The starting design is a 119-residue nanobody (VHH) modelled against a (S)-ureidoglycine aminohydrolase cupin domain-containing protein, where it lies across several β-strands and reaches a loop near the N-terminus of the sequence shown. All structures and binding effects described here are computational predictions, and none has been measured.

The target sequence is: MPADQVIAGDVHTGLIELGSASGVEFGLWEHSAGVSTDVESDEVFVVVSGRGRVEIAGSEGSAPVTLELKPGTVARLAAGAHTTWTIDEPLRKVWFAA

The starting nanobody sequence is: QLQLVESGGGLVQPGGSLRLSCEASGFTLGSMNSYWYRQAPGKQRELVAFISMTGIIYYADSVKGRFTISRDNAKNTVYLQMNSLRPEDTAIYYCVTSEPEGRHFRHYWGKGTPVTVSS

Residues are numbered sequentially along each chain, without an antibody numbering scheme. The binder's CDR2 supplies much of the interface: F50, I56 and Y58 cover a strand surface that includes target V35, T66, T84 and T86, while S52 and T54 hydrogen-bond to target E55. In CDR1, N33 hydrogen-bonds to target T84. CDR3 gathers around target H82, and the framework residues Y37 and L47 meet target I7 and V35, respectively. Each mutant is built from and compared with the incumbent, the best design so far, which at first is the starting design.

For F50T, the predicted effect is strongly negative. In the incumbent, this CDR2 phenylalanine rests against target V35 and T84, whereas the mutant cannot be placed on the target with confidence. Threonine is probably too short and polar to cover the same methyl-bearing surface.

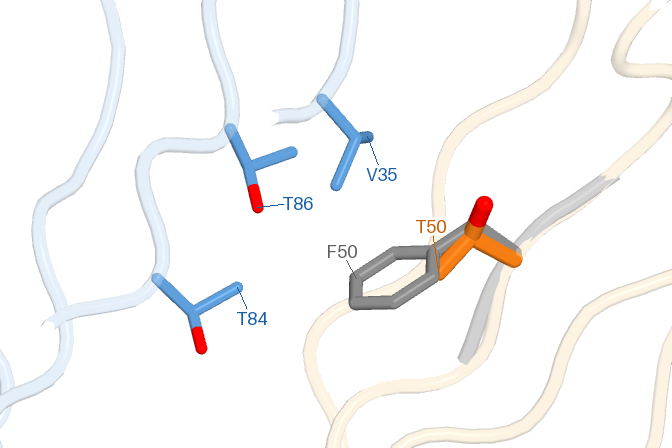
F50T is overlaid on the incumbent's pose near target V35, T84 and T86, with the old side chain in gray, the new one in orange and target residues in blue. Only one of the repeated predictions is pictured each time, with dashes for its possible hydrogen bonds; the description keeps to bonds found in a majority of the models.

H104G has a positive predicted effect and becomes the incumbent. This CDR3 position gives up its contact with target A3 but keeps its backbone hydrogen bond to target H82, which needs no side chain. Elsewhere, binder M53 gains contact with target P64, and binder I56 with target E55. Removing the bulky ring may let the nanobody settle more closely against the strands.

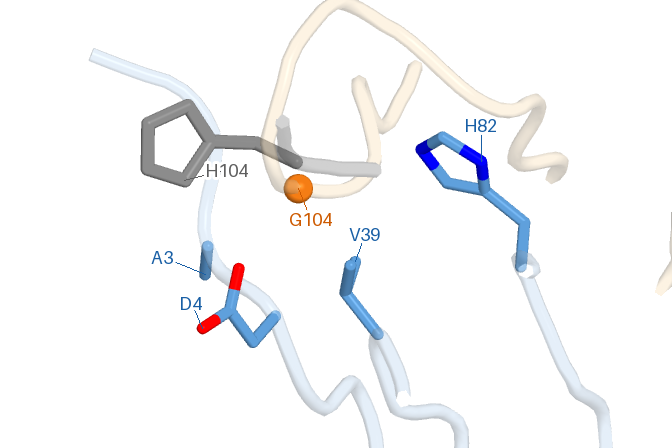
H104G is shown with target A3, D4, V39 and H82.

The predicted effect of H107P is strongly negative. The CDR3 histidine only grazes target D4, so that contact hardly explains why the mutant has no reliable pose. Proline restricts the backbone and removes an amide hydrogen, which could distort the base of the loop.

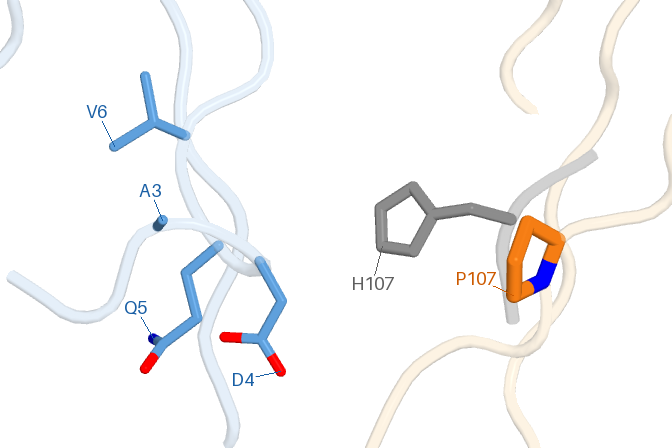
H107P is shown beside target A3, D4, Q5 and V6.

Y58H+F105H gives a large negative predicted effect. Binder Y58 in CDR2 lies over target G34, V35 and T86, and F105 in CDR3 over target T37, D38 and H82. With smaller, more polar rings at both sites, no convincing complex emerges. Poorer packing is a plausible cause, but the two mutations cannot be separated.

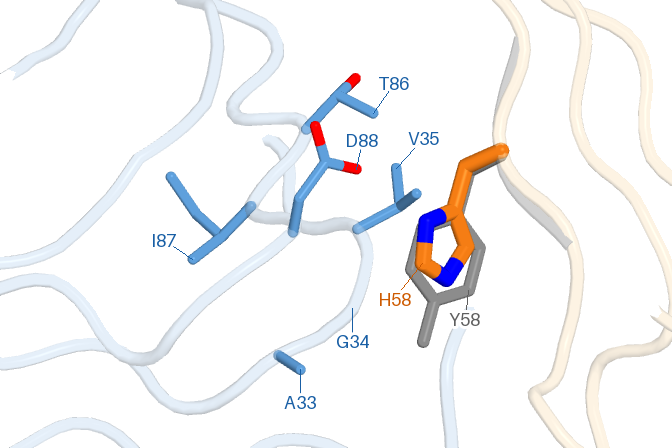
Y58H is superimposed on the incumbent's pose near target G34, V35 and T86.

With N33H, the predicted effect is negative. The new CDR1 histidine keeps the hydrogen bond to target T84 and also presses against it, but the pose shifts. Binder F50 gains contact with target I7, and binder M53 with target E55 and A57. In exchange, binder L47 and F50 leave target V35, and Y37 loses its packing against target I7. The larger side chain seems to gain local contact at the expense of hydrophobic packing nearby.

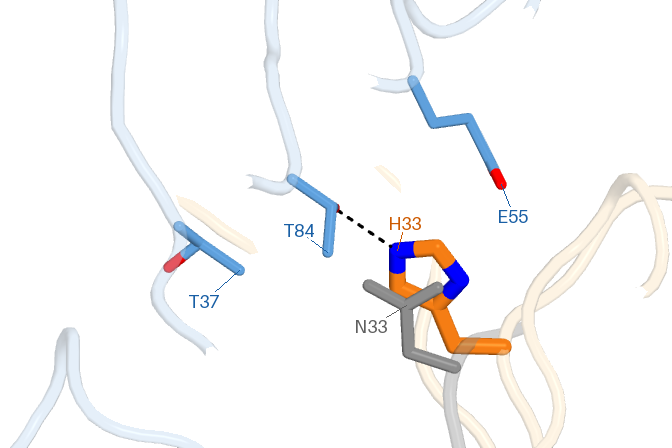
N33H is shown with target T37, E55 and T84.

Y58H+E101Q is strongly negative in its predicted effect. Binder Y58 covers target G34, V35 and T86, while E101 in CDR3 only brushes target H82, and the mutant finds no dependable placement. A second poor result with Y58H casts suspicion on histidine here, although it is again accompanied by another mutation.

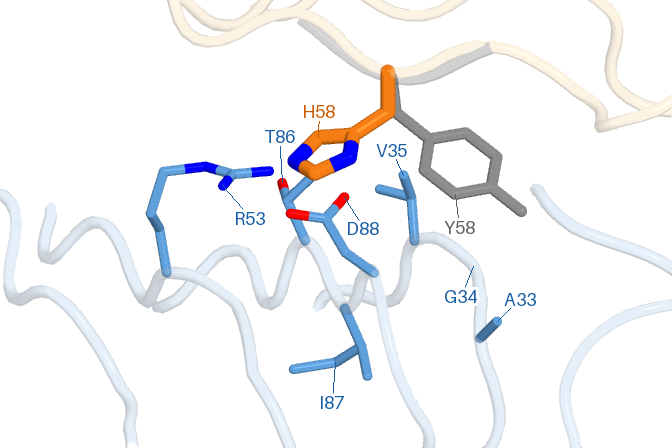
Y58H is laid onto the incumbent's pose among target G34, V35, R53 and T86.

N33D+F50Y also has a strongly negative predicted effect. Both original residues meet target T84, with binder F50 also touching target V35, and the mutant's pose is too uncertain to assign contacts. Aspartate replaces a hydrogen-bond donor with a charge, and tyrosine adds a hydroxyl to a largely nonpolar contact. Either could be responsible.

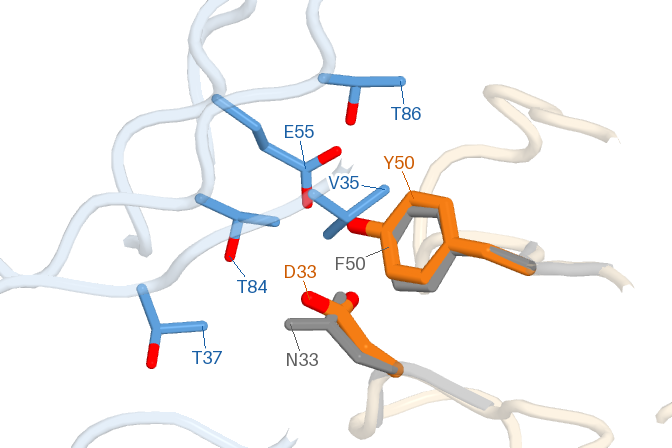
N33D+F50Y is overlaid on the incumbent's pose near target V35, T37, E55 and T84.

For M53K+R106Y, the predicted effect is large and negative. Binder M53 in CDR2 leans on target P64, whereas R106 in CDR3 has no persistent partner on the target. No trustworthy pose remains. A charged lysine may suit the proline ring less well than methionine does, but a change in CDR3 shape is also possible.

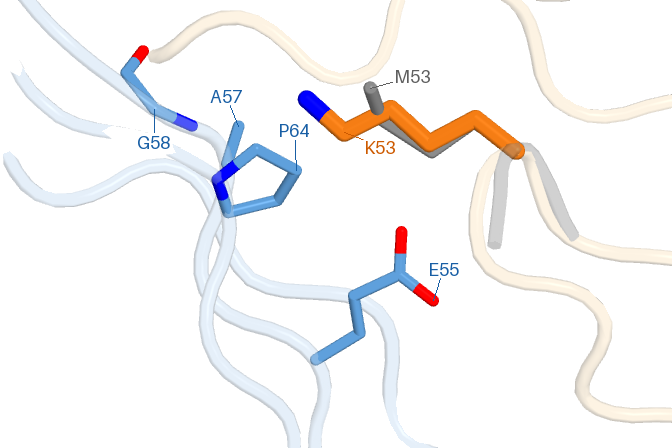
M53K is placed on the incumbent's pose beside target E55, A57 and P64.

M53G+F105E results in a strongly negative predicted effect. Glycine removes the side chain that meets target P64, and glutamate replaces the ring lying against target T37, D38 and H82. The mutant cannot be positioned reliably, so lost packing and repulsion from target D38 remain only candidate explanations.

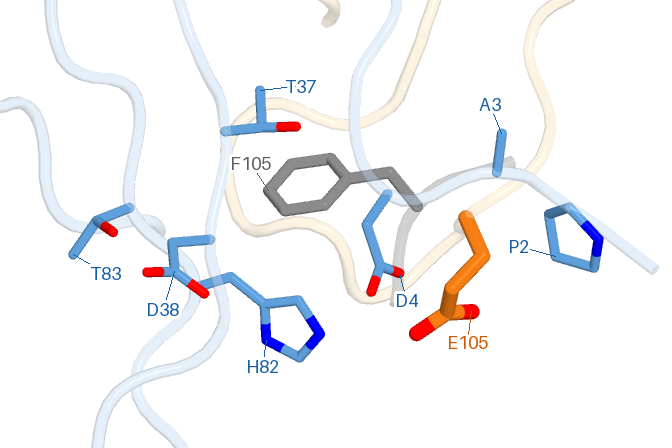
F105E is superimposed on the incumbent's pose near target T37, D38, H82 and T83.

T54R produces a strongly negative predicted effect. The CDR2 threonine hydrogen-bonds to target E55 and fits against both that residue and target P64. Arginine might be expected to pair with the glutamate, yet it yields no credible pose. The site appears to favor a short, closely fitted side chain over a complementary charge.

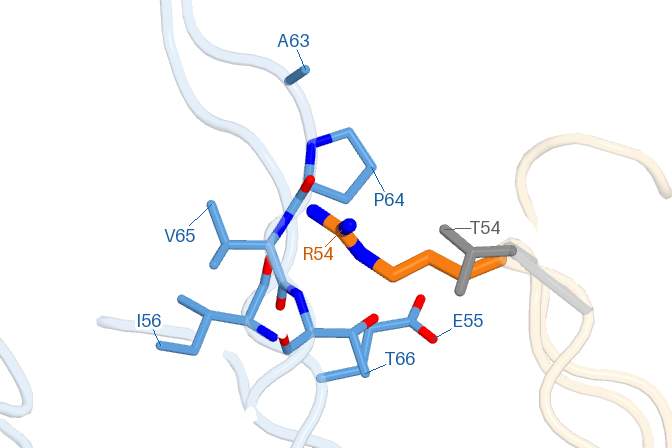
T54R is overlaid on the incumbent's pose with target E55, P64 and T66.

The predicted effect of T54N+S98R is likewise strongly negative. Asparagine can form hydrogen bonds but may not reproduce the threonine's fit against target E55 and P64. Binder S98 in CDR3 makes no lasting target contact, although arginine there could crowd the loop. The mutant's placement is unresolved, and neither mutation can be singled out.

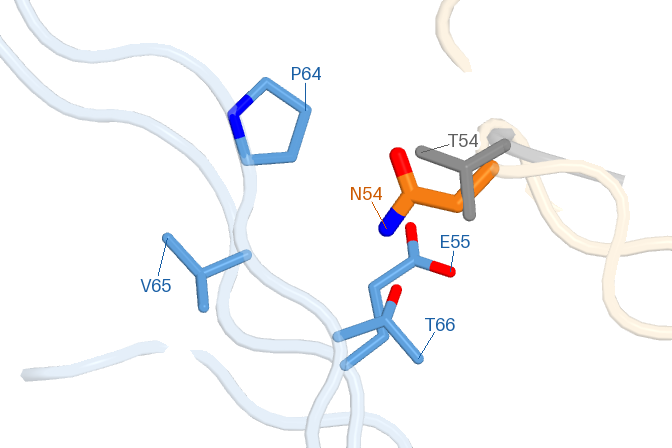
T54N is laid onto the incumbent's pose near target E55, P64, V65 and T66.

G104A is essentially neutral in its predicted effect, so the incumbent keeps glycine. Alanine preserves the backbone hydrogen bond to target H82. Together with H104G, this suggests that the position benefits from small size more than from the special flexibility of glycine.

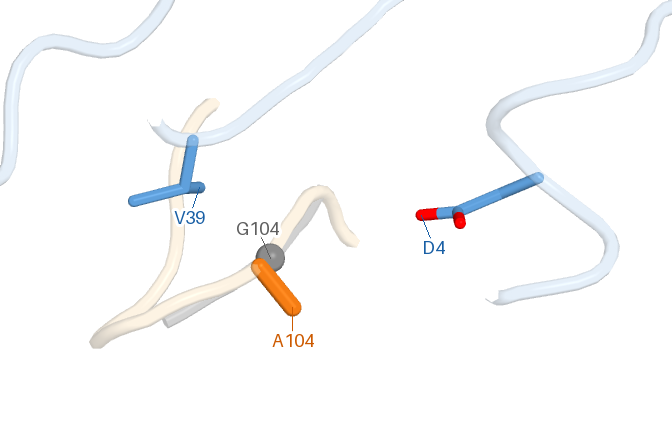
G104A is shown beside target D4 and V39.

M53N+H107S has a large negative predicted effect. It shortens both the binder methionine that contacts target P64 and the histidine that skims target D4, leaving no well-defined complex. Loss of the nonpolar contact would fit the other results at binder position 53, but each of those also involves a second mutation.

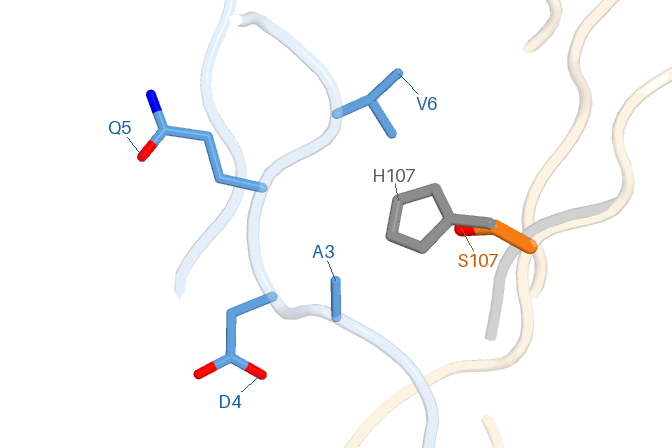
H107S is placed on the incumbent's pose beside target A3, D4, Q5 and V6.

With M53E+Y58F, the predicted effect is strongly negative. Glutamate puts a charge at the contact with target P64, near the acidic target E55, while phenylalanine removes the hydroxyl from the ring covering target G34, V35 and T86. Charge repulsion is plausible, but this mutant has no reliable pose and does not distinguish the two changes.

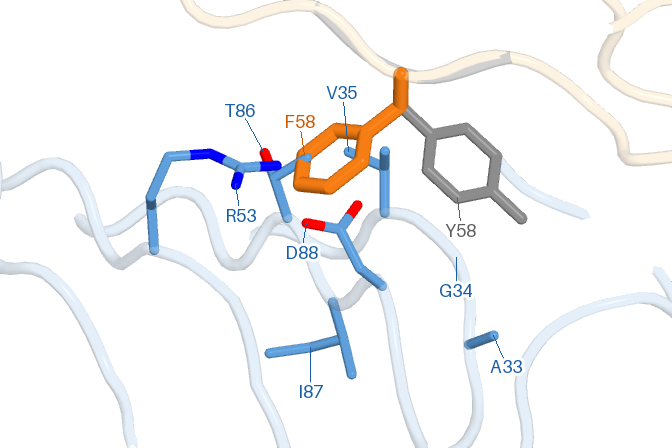
Y58F is overlaid on the incumbent's pose near target A33, G34, V35 and T86.

G102M carries a large negative predicted effect. The CDR3 glycine hydrogen-bonds to target H82 through its backbone, and with methionine the nanobody has no clear position on the target. Glycine may permit a loop conformation that a long side chain disfavors, although the contacts alone do not establish this.

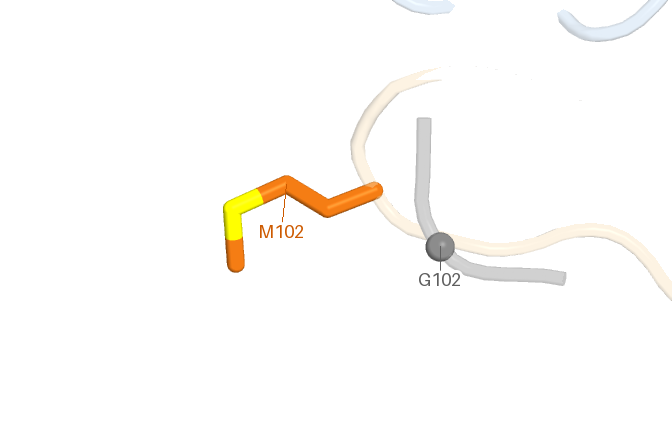
G102M is shown with no target residue close enough to be drawn.

With Y58F+R103N, the predicted effect is positive, and both mutations join H104G in the incumbent. Binder F58 retains the tyrosine's contacts and adds target A33, while N103 in CDR3, like the arginine before it, only brushes target V39 and H82. Binder M53 gains packing against target E55 and A57 as binder I56 loses contact with target E55. Neither mutation can take sole credit, but phenylalanine is evidently tolerated here, making M53E the likelier problem in M53E+Y58F.

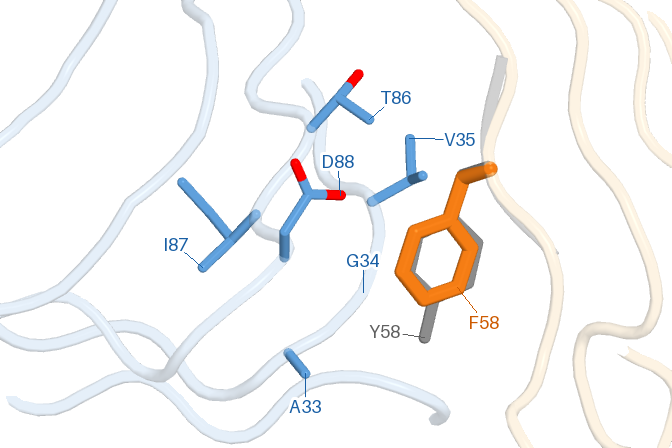
Y58F is shown with target A33, G34, V35 and T86.

The predicted effect of N103S is negligible, and the incumbent retains asparagine. Serine makes the same glancing contact with target V39 and H82, while binder I56 regains its contact with target E55. This peripheral position seems to accept either small polar residue.

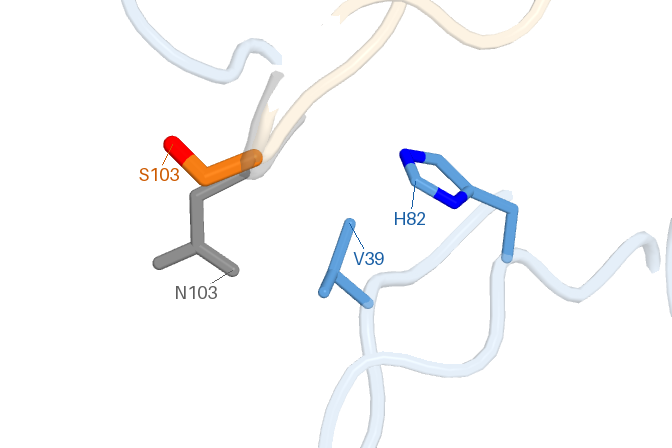
N103S is shown beside target V39 and H82.

F105W gives a positive predicted effect and is carried into the incumbent. Tryptophan keeps the phenylalanine's contacts with target T37, D38 and H82, extends to target T83 and forms a hydrogen bond to the backbone of target D38. The gain probably comes from a larger ring that covers more of the strands and offers an NH donor that phenylalanine lacks.

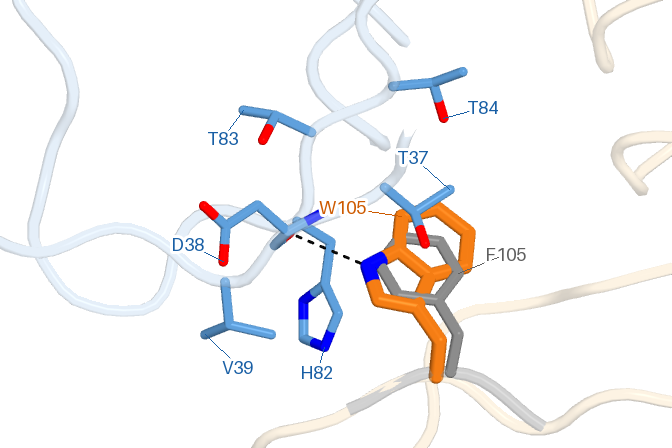
F105W is shown among target T37, D38, H82 and T83.

The best design overall is Y58F+R103N+H104G+F105W. Relative to the starting design, its predicted effect is strongly positive, although the interface is modelled with only moderate confidence.

The final nanobody sequence is: QLQLVESGGGLVQPGGSLRLSCEASGFTLGSMNSYWYRQAPGKQRELVAFISMTGIIFYADSVKGRFTISRDNAKNTVYLQMNSLRPEDTAIYYCVTSEPEGNGWRHYWGKGTPVTVSS

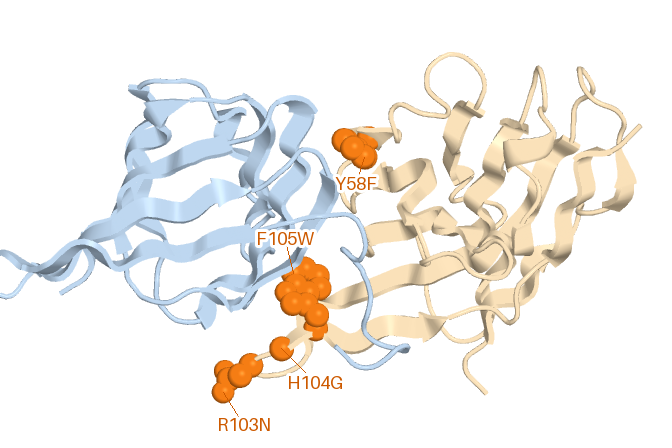
The whole final complex is shown with the target in pale blue, the binder in pale orange and the side chains that differ from the start as orange spheres.

Against this target, the predictions favor aromatic cover of the exposed strands: phenylalanine at binder position 50 over target V35 and T84, phenylalanine or tyrosine at 58 over target G34, V35 and T86, and tryptophan at 105 over target T37, D38, H82 and T83. Compact, neutral polar residues complement these rings, with binder N33 bonding to target T84 and binder S52 and T54 to target E55. Nonpolar binder L47, M53 and I56 extend the packing, and binder Y35, Y37 and H107 meet target I7. Where the CDR3 backbone bonds to target H82, the predictions favor glycine at binder position 102 and glycine or alanine at 104.

The single mutants argue against threonine at binder position 50, histidine at 33, arginine at 54, methionine at 102 and proline at 107. Histidine at 58 or 105, glutamate at 105 and charged or shorter replacements for M53 also look unfavorable, though that evidence comes only from double mutants. Overall, the modelled site favors uncharged, closely fitted side chains, with broad rings over the strands and small residues where the binder's backbone makes the contact.